# Designing a minibinder against a GIN domain-containing protein from Sphingomonas aerolata

The target is a GIN domain-containing protein from Sphingomonas aerolata, possibly just one domain of it: MKGMRLDLAVSGAGSLAVKDAQADQLNATVIGTGRMTLAGRSARARLTVSGPGLIDATALAVDDLVVMQDGVGETRASARRTAQVTNSGAGSVTVAGTAACTVRAAATGPVICGR

The starting binder is: DVRLRAEDFTVRRLPDGSFEIRFNLAPLAPGERFRIVARRGRRPAEAPERTQYFEIGGMTIEVEGARSVRVEQPSENRIVVTLRDPPDELEVLN

Co-folded model of the target and the binder:
Amino acid sequence: MKGMRLDLAVSGAGSLAVKDAQADQLNATVIGTGRMTLAGRSARARLTVSGPGLIDATALAVDDLVVMQDGVGETRASARRTAQVTNSGAGSVTVAGTAACTVRAAATGPVICGR
Amino acid sequence: DVRLRAEDFTVRRLPDGSFEIRFNLAPLAPGERFRIVARRGRRPAEAPERTQYFEIGGMTIEVEGARSVRVEQPSENRIVVTLRDPPDELEVLN
Repeated sequence: MKGMRLDLAVSGAGSLAVKDAQADQLNATVIGTGRMTLAGRSARARLTVSGPGLIDATALAVDDLVVMQDGVGETRASARRTAQVTNSGAGSVTVAGTAACTVRAAATGPVICGR
Repeated sequence: DVRLRAEDFTVRRLPDGSFEIRFNLAPLAPGERFRIVARRGRRPAEAPERTQYFEIGGMTIEVEGARSVRVEQPSENRIVVTLRDPPDELEVLN
């Protein structure tokens, strides 16, 4: 797994699923109304949703997570060590797991970060 | 064992040395399966490469042997897979 990098992007209304990711770094971006479903594990993950789309990464085991969300979409994720969440719109971010969580709130959208 | 026509995808090498595989979804039916195999000379017997599986555009894409994979859907009828750690050889199989 060391050195494995996955860069995933959906623009518009498409969908992308990864069932058994095994990565050191996973970057995922949804721009528009599309959807991304991620499962497996990654040491580090960076998830970006811009617009009304969705990243569902609840089945992706992540040690260190960064979430950046802008717009009215949704990010669902899990993290074990650290999570850093920026939510710049009215959409929602949920991070499950035991991670130490830092939230940079710039807008009113809900962030649930469980520990 | 369906063989792909050349019109179903293209492969090119980008200026930075990576490989780009572009799929045209318009003629493809849901459930199609593609396998992209990247090879860097002879594989060591003790360190098998991991296979990554992507479901996108109603298709399954398997990528074997690459250490840096980009998968994007820039439009509803286009899928682009980029291998940034360029292999010595590349096969695209259906």

All structures and binding effects described here are computed predictions, not measurements.

Trial 1. E55S and V71L change two strands of the binder. Glu55 forms a salt bridge with target Lys19 and a backbone hydrogen bond with target Ala17. Val71 pairs its backbone with target Asp7 and Ala9 and rests against Leu8 and Leu16. The variant is predicted to bind more loosely than the parent sequence, the best design so far. The backbone bonds survive, but serine cannot form the salt bridge and leucine loses Leu8, so either could be responsible.

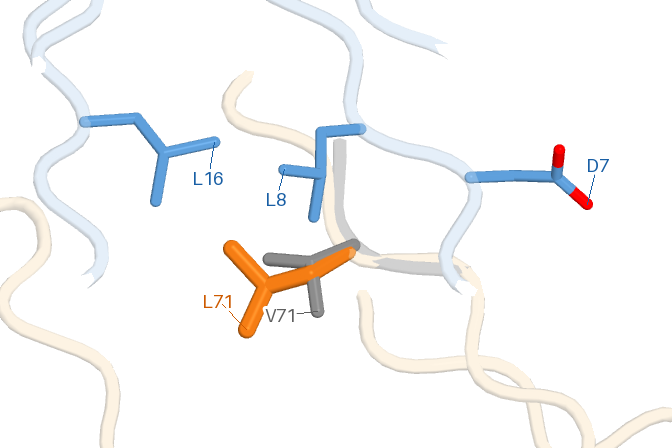
V71L beside target Asp7, Leu8 and Leu16, with the old side chain in gray, the new one in orange and target residues in blue. Only one of the repeated predictions is pictured each time, with dashes for its possible hydrogen bonds; the text counts only contacts that most of the models share.

Trial 2. F54L and E72M replace Phe54, which sits against target Leu8, Leu16 and Val18, and Glu72, which touches target Ala9. With this pair, predicted binding gets much worse. Leu54 keeps only Val18, and Met72 hardly reaches Ala9. Leucine is probably too small to span the hydrophobic patch that the aromatic ring covers.

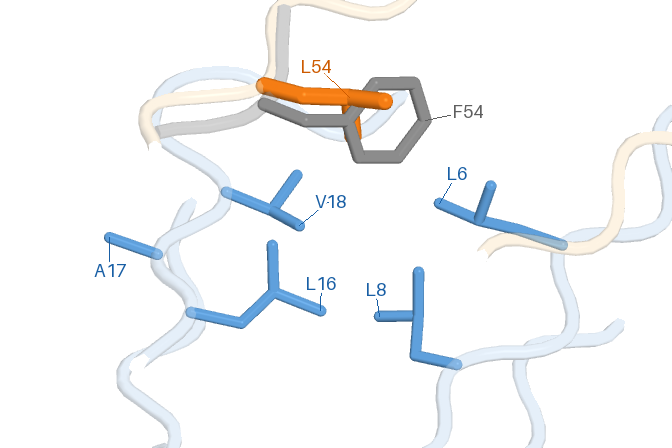
F54L with target Leu6, Leu8, Leu16, Ala17 and Val18.

Trial 3. E55K reverses the charge facing target Lys19, while E76D shortens a loop residue that grazes target Ala13. The computed affinity trails that of the parent sequence. The binder docks differently, with Lys55 at target Asp7 and Ala9, and Asp76 bonding to target Met1 and Lys2. Losing the attraction to Lys19 may favor this rearrangement.

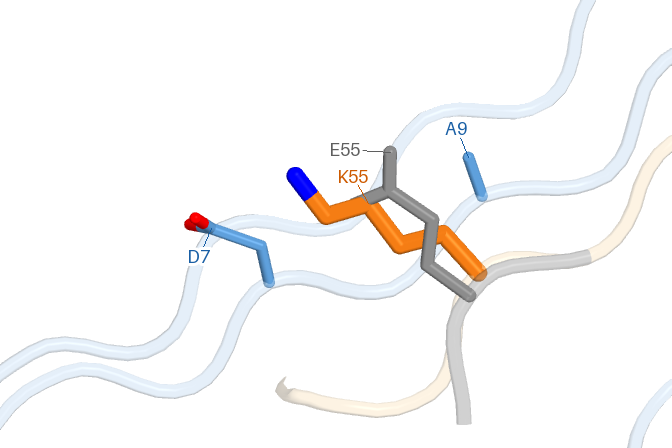
E55K with target Asp7 and Ala9, the old binder superimposed on the new arrangement.

Trial 4. G57N alters a loop glycine that skims target Ser15. V69K alters a strand valine that lies against target Met4 and makes backbone hydrogen bonds with Arg5 and Asp7. This binder is expected to be far looser than the parent sequence, and it has no reliable modelled placement. A charged lysine plausibly suits Met4 poorly, though the loop may also need glycine's flexibility.

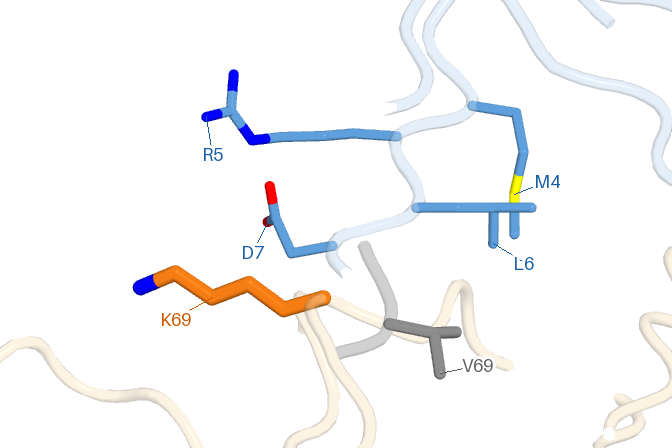
V69K overlaid on the parent complex, near target Met4, Arg5, Leu6 and Asp7.

Trial 5. E55M, I56M and R70Y replace the binder's contacts with target Lys19, Leu16 and Asp7, respectively. Here, predicted binding gets much weaker, and it is unclear where the binder sits. Removing the charges that complement Lys19 and Asp7 could explain this, as could losing the branched shape of Ile56.

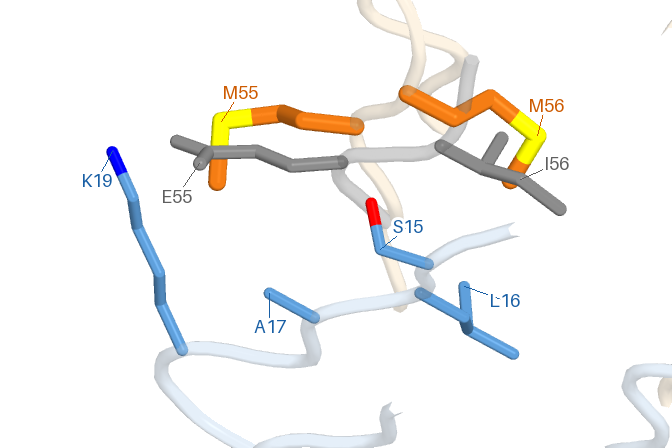
E55M and I56M overlaid on the parent complex, near target Ser15, Leu16, Ala17 and Lys19.

Trial 6. E32A and T51P fall in binder loops and V37I in a strand, all at positions without lasting target contact. The predicted affinity exceeds that of the parent sequence, and all three mutations are carried forward. The new residues also stay off the target, but binder Arg50 gains a salt bridge with target Asp20, and Phe54 now reaches target Leu6. Proline may stiffen the loop next to Arg50, although no mutation can be credited individually.

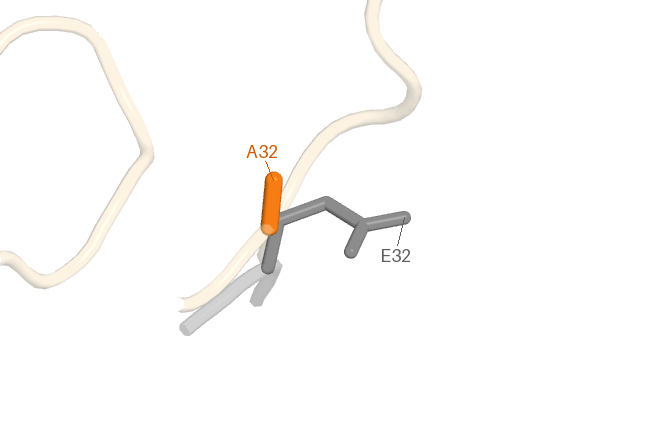
E32A, with no target residue near enough to show.

Trial 7. Q52A trims a strand glutamine that touches target Met4 and hydrogen bonds to the backbone of target Gln22. V71I enlarges the valine against target Leu8. The variant is predicted to be much looser than the new parent sequence. Ile71 keeps the valine's contacts, whereas Ala52 loses the hydrogen bond and scarcely meets Met4, making Q52A the likelier cause.

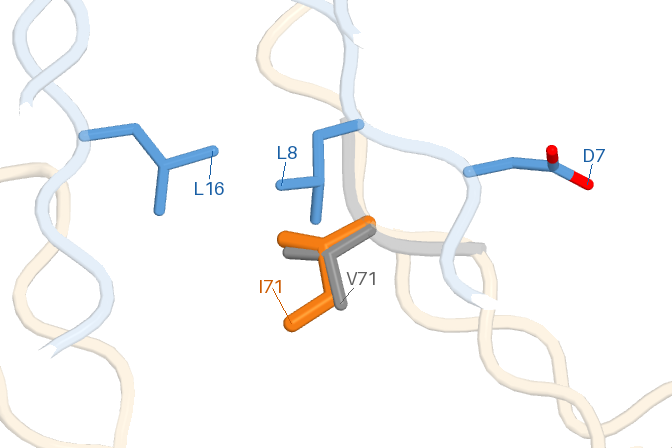
V71I with target Asp7, Leu8 and Leu16.

Trial 8. Y53I replaces a tyrosine that brushes target Ala17, Val18 and Lys19, and E55Q neutralizes the salt-bridge partner of Lys19. Modelled binding gets much worse. The binder shifts so that the backbones of Ile53 and Gln55 pair with target Ser11 and Ala9. Glutamine has nearly the shape of glutamate, so the charge may help select which target strand is paired, though Y53I could contribute.

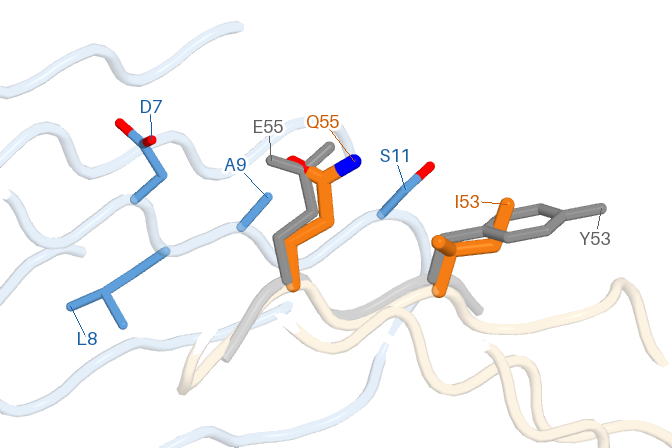
E55Q and Y53I with target Asp7, Leu8, Ala9 and Ser11, the old binder superimposed on the new arrangement.

Trial 9. R70K, E72D and R84D change Arg70, which lies against target Asp7, Glu72, which meets target Ala9, and loop residue Arg84. In the parent sequence, Arg84 forms a salt bridge with Asp7 while sitting near the like-charged target Arg5. The computed affinity falls far below the parent's. Lys70 still touches Asp7, but Asp72 nearly loses Ala9 and Asp84 leaves the interface. The lost salt bridge may outweigh any relief from repulsion by Arg5.

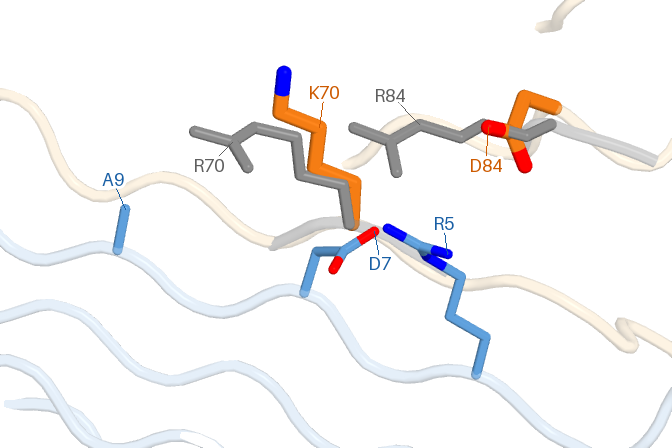
R70K and R84D with target Arg5, Asp7 and Ala9.

Trial 10. V69K and E72I replace the side chains against target Met4 and Ala9. The binder is expected to be far looser than the parent sequence, with no dependable docking arrangement. Trial 4 behaved the same way with a different accompanying mutation, which casts suspicion on Lys69.

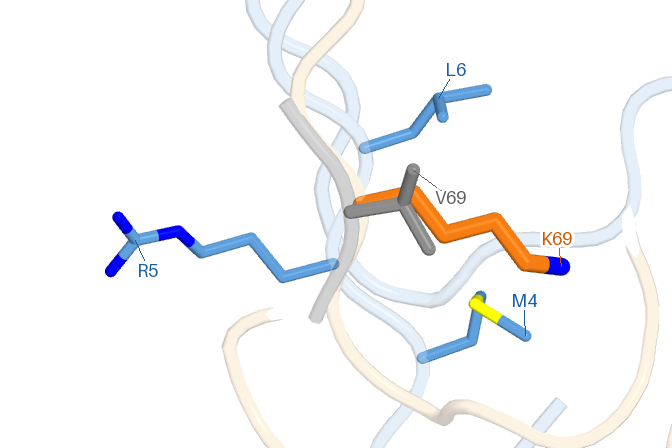
V69K near target Met4, Arg5 and Leu6.

Trial 11. Y53W enlarges the ring that lightly touches target Ala17, Val18 and Lys19, and R70M removes the positive charge beside target Asp7. Predicted binding gets much weaker. Trp53 only grazes Val18 and Lys19, while Met70 still meets Asp7. Such small contact changes do not explain the drop, though lost electrostatic attraction might contribute.

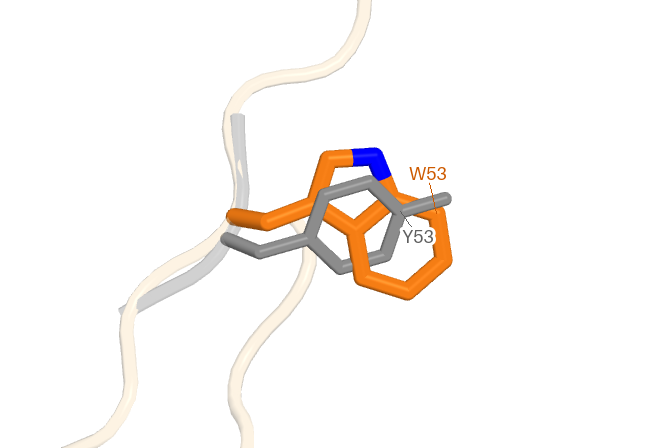
Y53W, with no target residue near enough to show.

Trial 12. S68D, V69E and R84E introduce acids. Ser68 skims target Met4 and Arg5, Val69 rests on Met4, and Arg84 pairs with target Asp7. The predicted affinity is far short of the parent sequence's, and the binder's position becomes uncertain. The acids might have complemented Arg5, but probably suit nonpolar Met4 and negative Asp7 poorly.

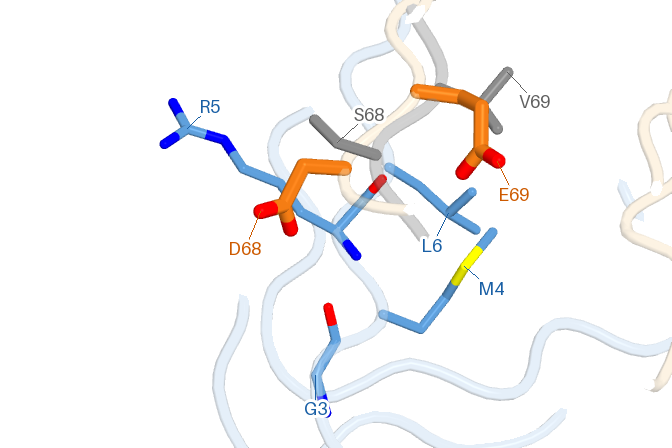
V69E and S68D overlaid on the parent complex, near target Gly3, Met4, Arg5 and Leu6.

Trial 13. A32E restores the original glutamate away from the interface. R50P replaces the arginine that pairs with target Asp20 and touches Gln22, and Q73R changes a residue whose backbone bonds to target Ala9 and Ser11. The variant is predicted to bind far more loosely than the parent sequence, and no clear complex emerges. Proline cannot form the salt bridge, and Arg73 may disturb the end of the paired strand.

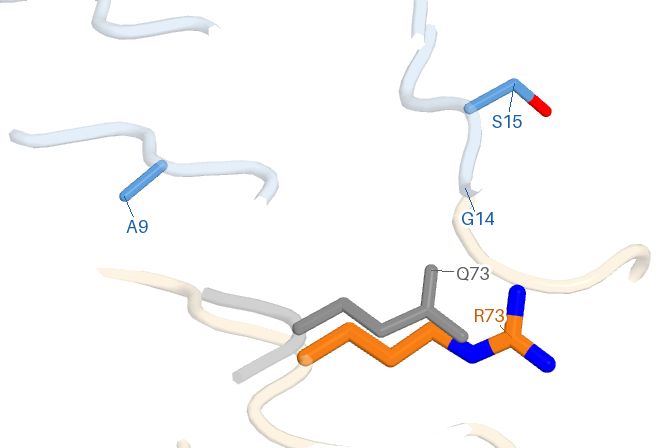
Q73R overlaid on the parent complex, near target Ala9, Gly14 and Ser15.

Trial 14. F9Y, in the binder's first strand, and P27A, in a loop, change residues with no persistent target contact. Predicted binding gets better, and both mutations join the parent sequence. Neither new residue engages the target, and binder Phe54 actually loses its contact with target Leu16. The contacts do not explain the gain, which may come through the binder's own fold.

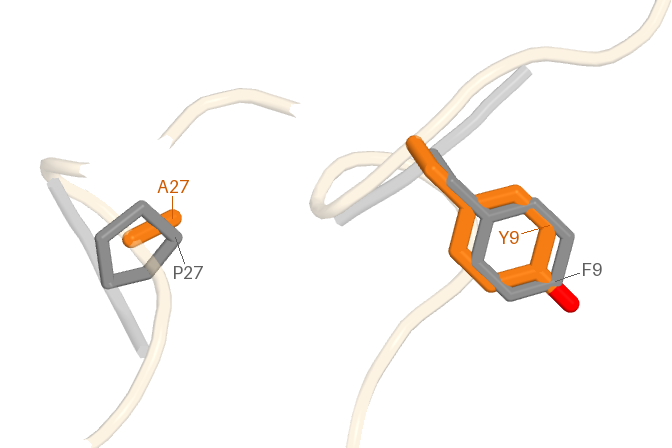
F9Y and P27A, with no target residue near enough to show.

Trial 15. P48S changes a loop proline that stays clear of the target, and V71I again enlarges the valine against target Leu8. The computed affinity trails that of the updated parent sequence. Ile71 preserves the valine's contacts and Ser48 grazes target Lys2. Meanwhile, Arg50 loses its salt bridge with target Asp20, and Phe54 trades target Leu6 for Leu16. A more flexible loop may release Arg50, though isoleucine could also impose a cost.

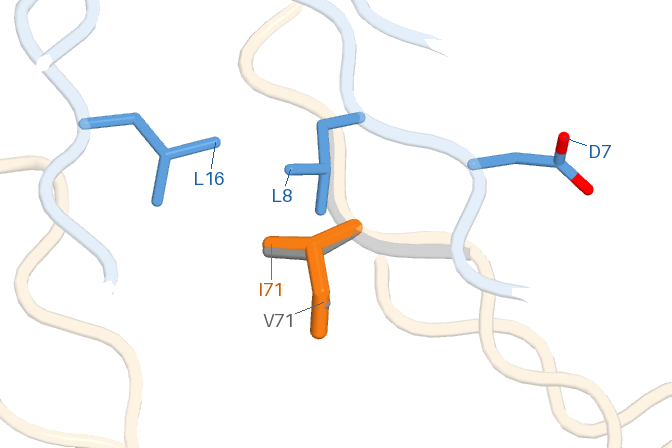
V71I beside target Asp7, Leu8 and Leu16.

Trial 16. I56T and R70W replace the side chains against target Leu16 and Asp7. This binder is expected to be much looser than the parent sequence. Both contacts persist, and Thr56 adds a hydrogen bond to the backbone of target Ser15. Binder Glu55, Val69 and Gln73 also gain packing against target Lys19, Leu6 and Gly14, respectively. These additions may fail to repay the loss of hydrophobic surface at 56 and positive charge at 70.

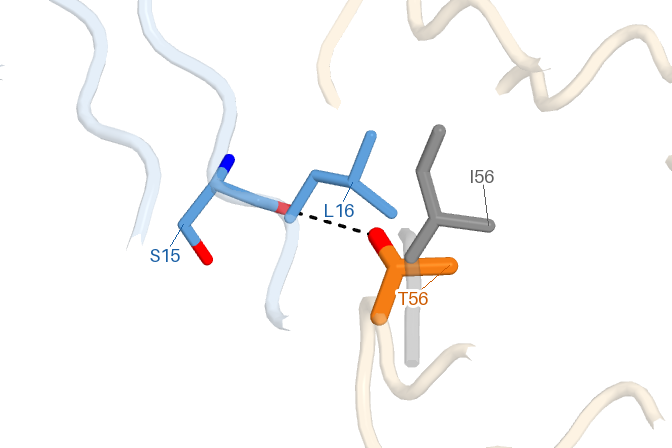
I56T with target Ser15 and Leu16.

Trial 17. S68E and V69Q change the serine that skims target Met4 and Arg5 and the valine that rests on Met4. Modelled binding gets much worse, and the binder cannot be placed reliably. Lysine, glutamate and now neutral glutamine at 69 all accompany this result, suggesting a need for a compact, nonpolar residue that favors strand structure.

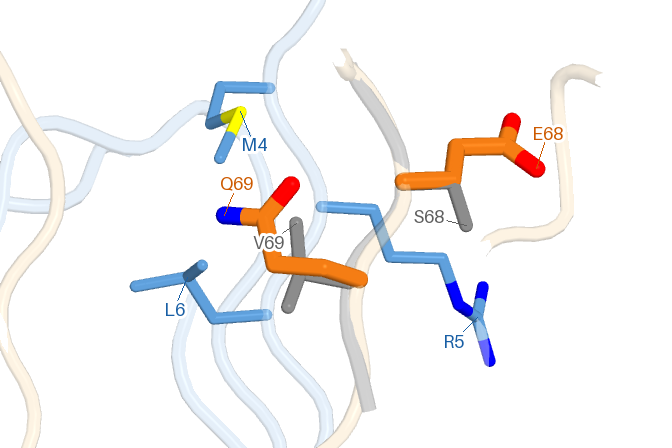
V69Q and S68E overlaid on the parent complex, near target Met4, Arg5 and Leu6.

Trial 18. E46D and I79V shorten a loop residue and a strand residue, neither in regular contact with the target. The predicted affinity about equals that of the parent sequence, which is retained. Both new residues remain off the interface, and these conservative changes probably disturb little.

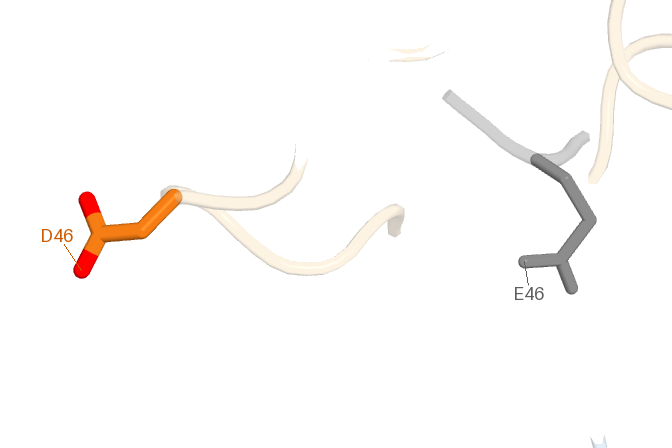
E46D, with the old binder superimposed on the new arrangement and no target residue near enough to show.

Trial 19. S68H and E72R replace the serine lightly touching target Met4 and Arg5 and the glutamate against target Ala9. The variant is predicted to be looser than the parent sequence. His68 hydrogen bonds to target Arg5 and Asp7, Arg72 keeps the Ala9 contact, and Phe54 regains target Leu16. The contacts give no clear reason for the decline.

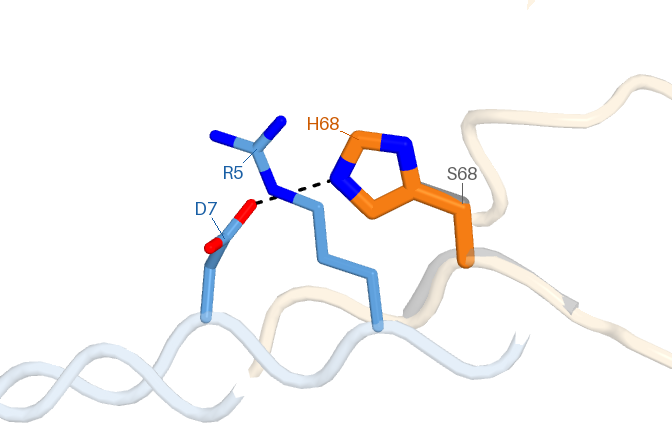
S68H with target Arg5 and Asp7.

The best design overall comes from trial 14 and carries F9Y, P27A, E32A, V37I and T51P. It is predicted to bind far better than the starting binder, through a confidently modelled interface. Its sequence is: DVRLRAEDYTVRRLPDGSFEIRFNLAALAPGARFRIIARRGRRPAEAPERPQYFEIGGMTIEVEGARSVRVEQPSENRIVVTLRDPPDELEVLN

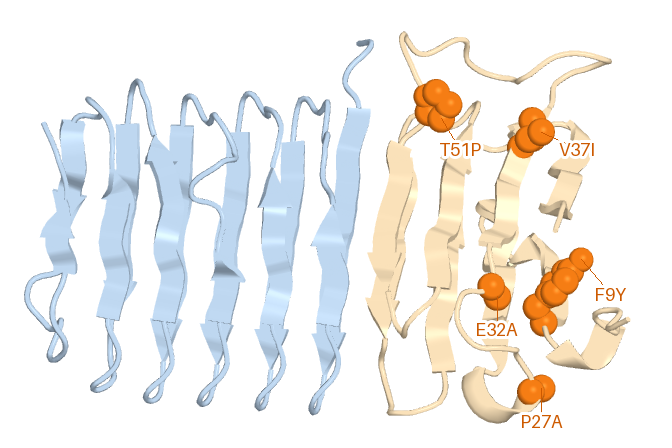
The whole final complex, with the target in pale blue, the binder in pale orange and side chains that differ from the start as orange spheres.

For this target, the predictions favor a binder that pairs backbones with two strands. Binder residues 67, 69, 71 and 73 run along the target from Arg5 to Ser11, while residue 55 pairs with target Ala17. The target's nonpolar residues appear to want a large aromatic side chain at 54, against Leu6, Leu8 and Val18, and branched hydrophobic ones nearby: Val69 at Met4, Val71 at Leu8 and Ile56 at Leu16.

Around these, the predictions favor complementary charges, with binder Glu55 facing target Lys19, Arg50 facing Asp20, and Arg70 and Arg84 near Asp7. Binder Gln52 supplies a hydrogen bond to target Gln22, and Glu72 covers target Ala9. They disfavor polar residues at 69, smaller side chains at 52 and 54, and removing or reversing those charges, although these mutations were always tested alongside others. Extra contacts alone do not ensure better predicted binding. Both gains come from mutations outside the contact surface, so the favored approach is to preserve the interface and refine the scaffold that supports it.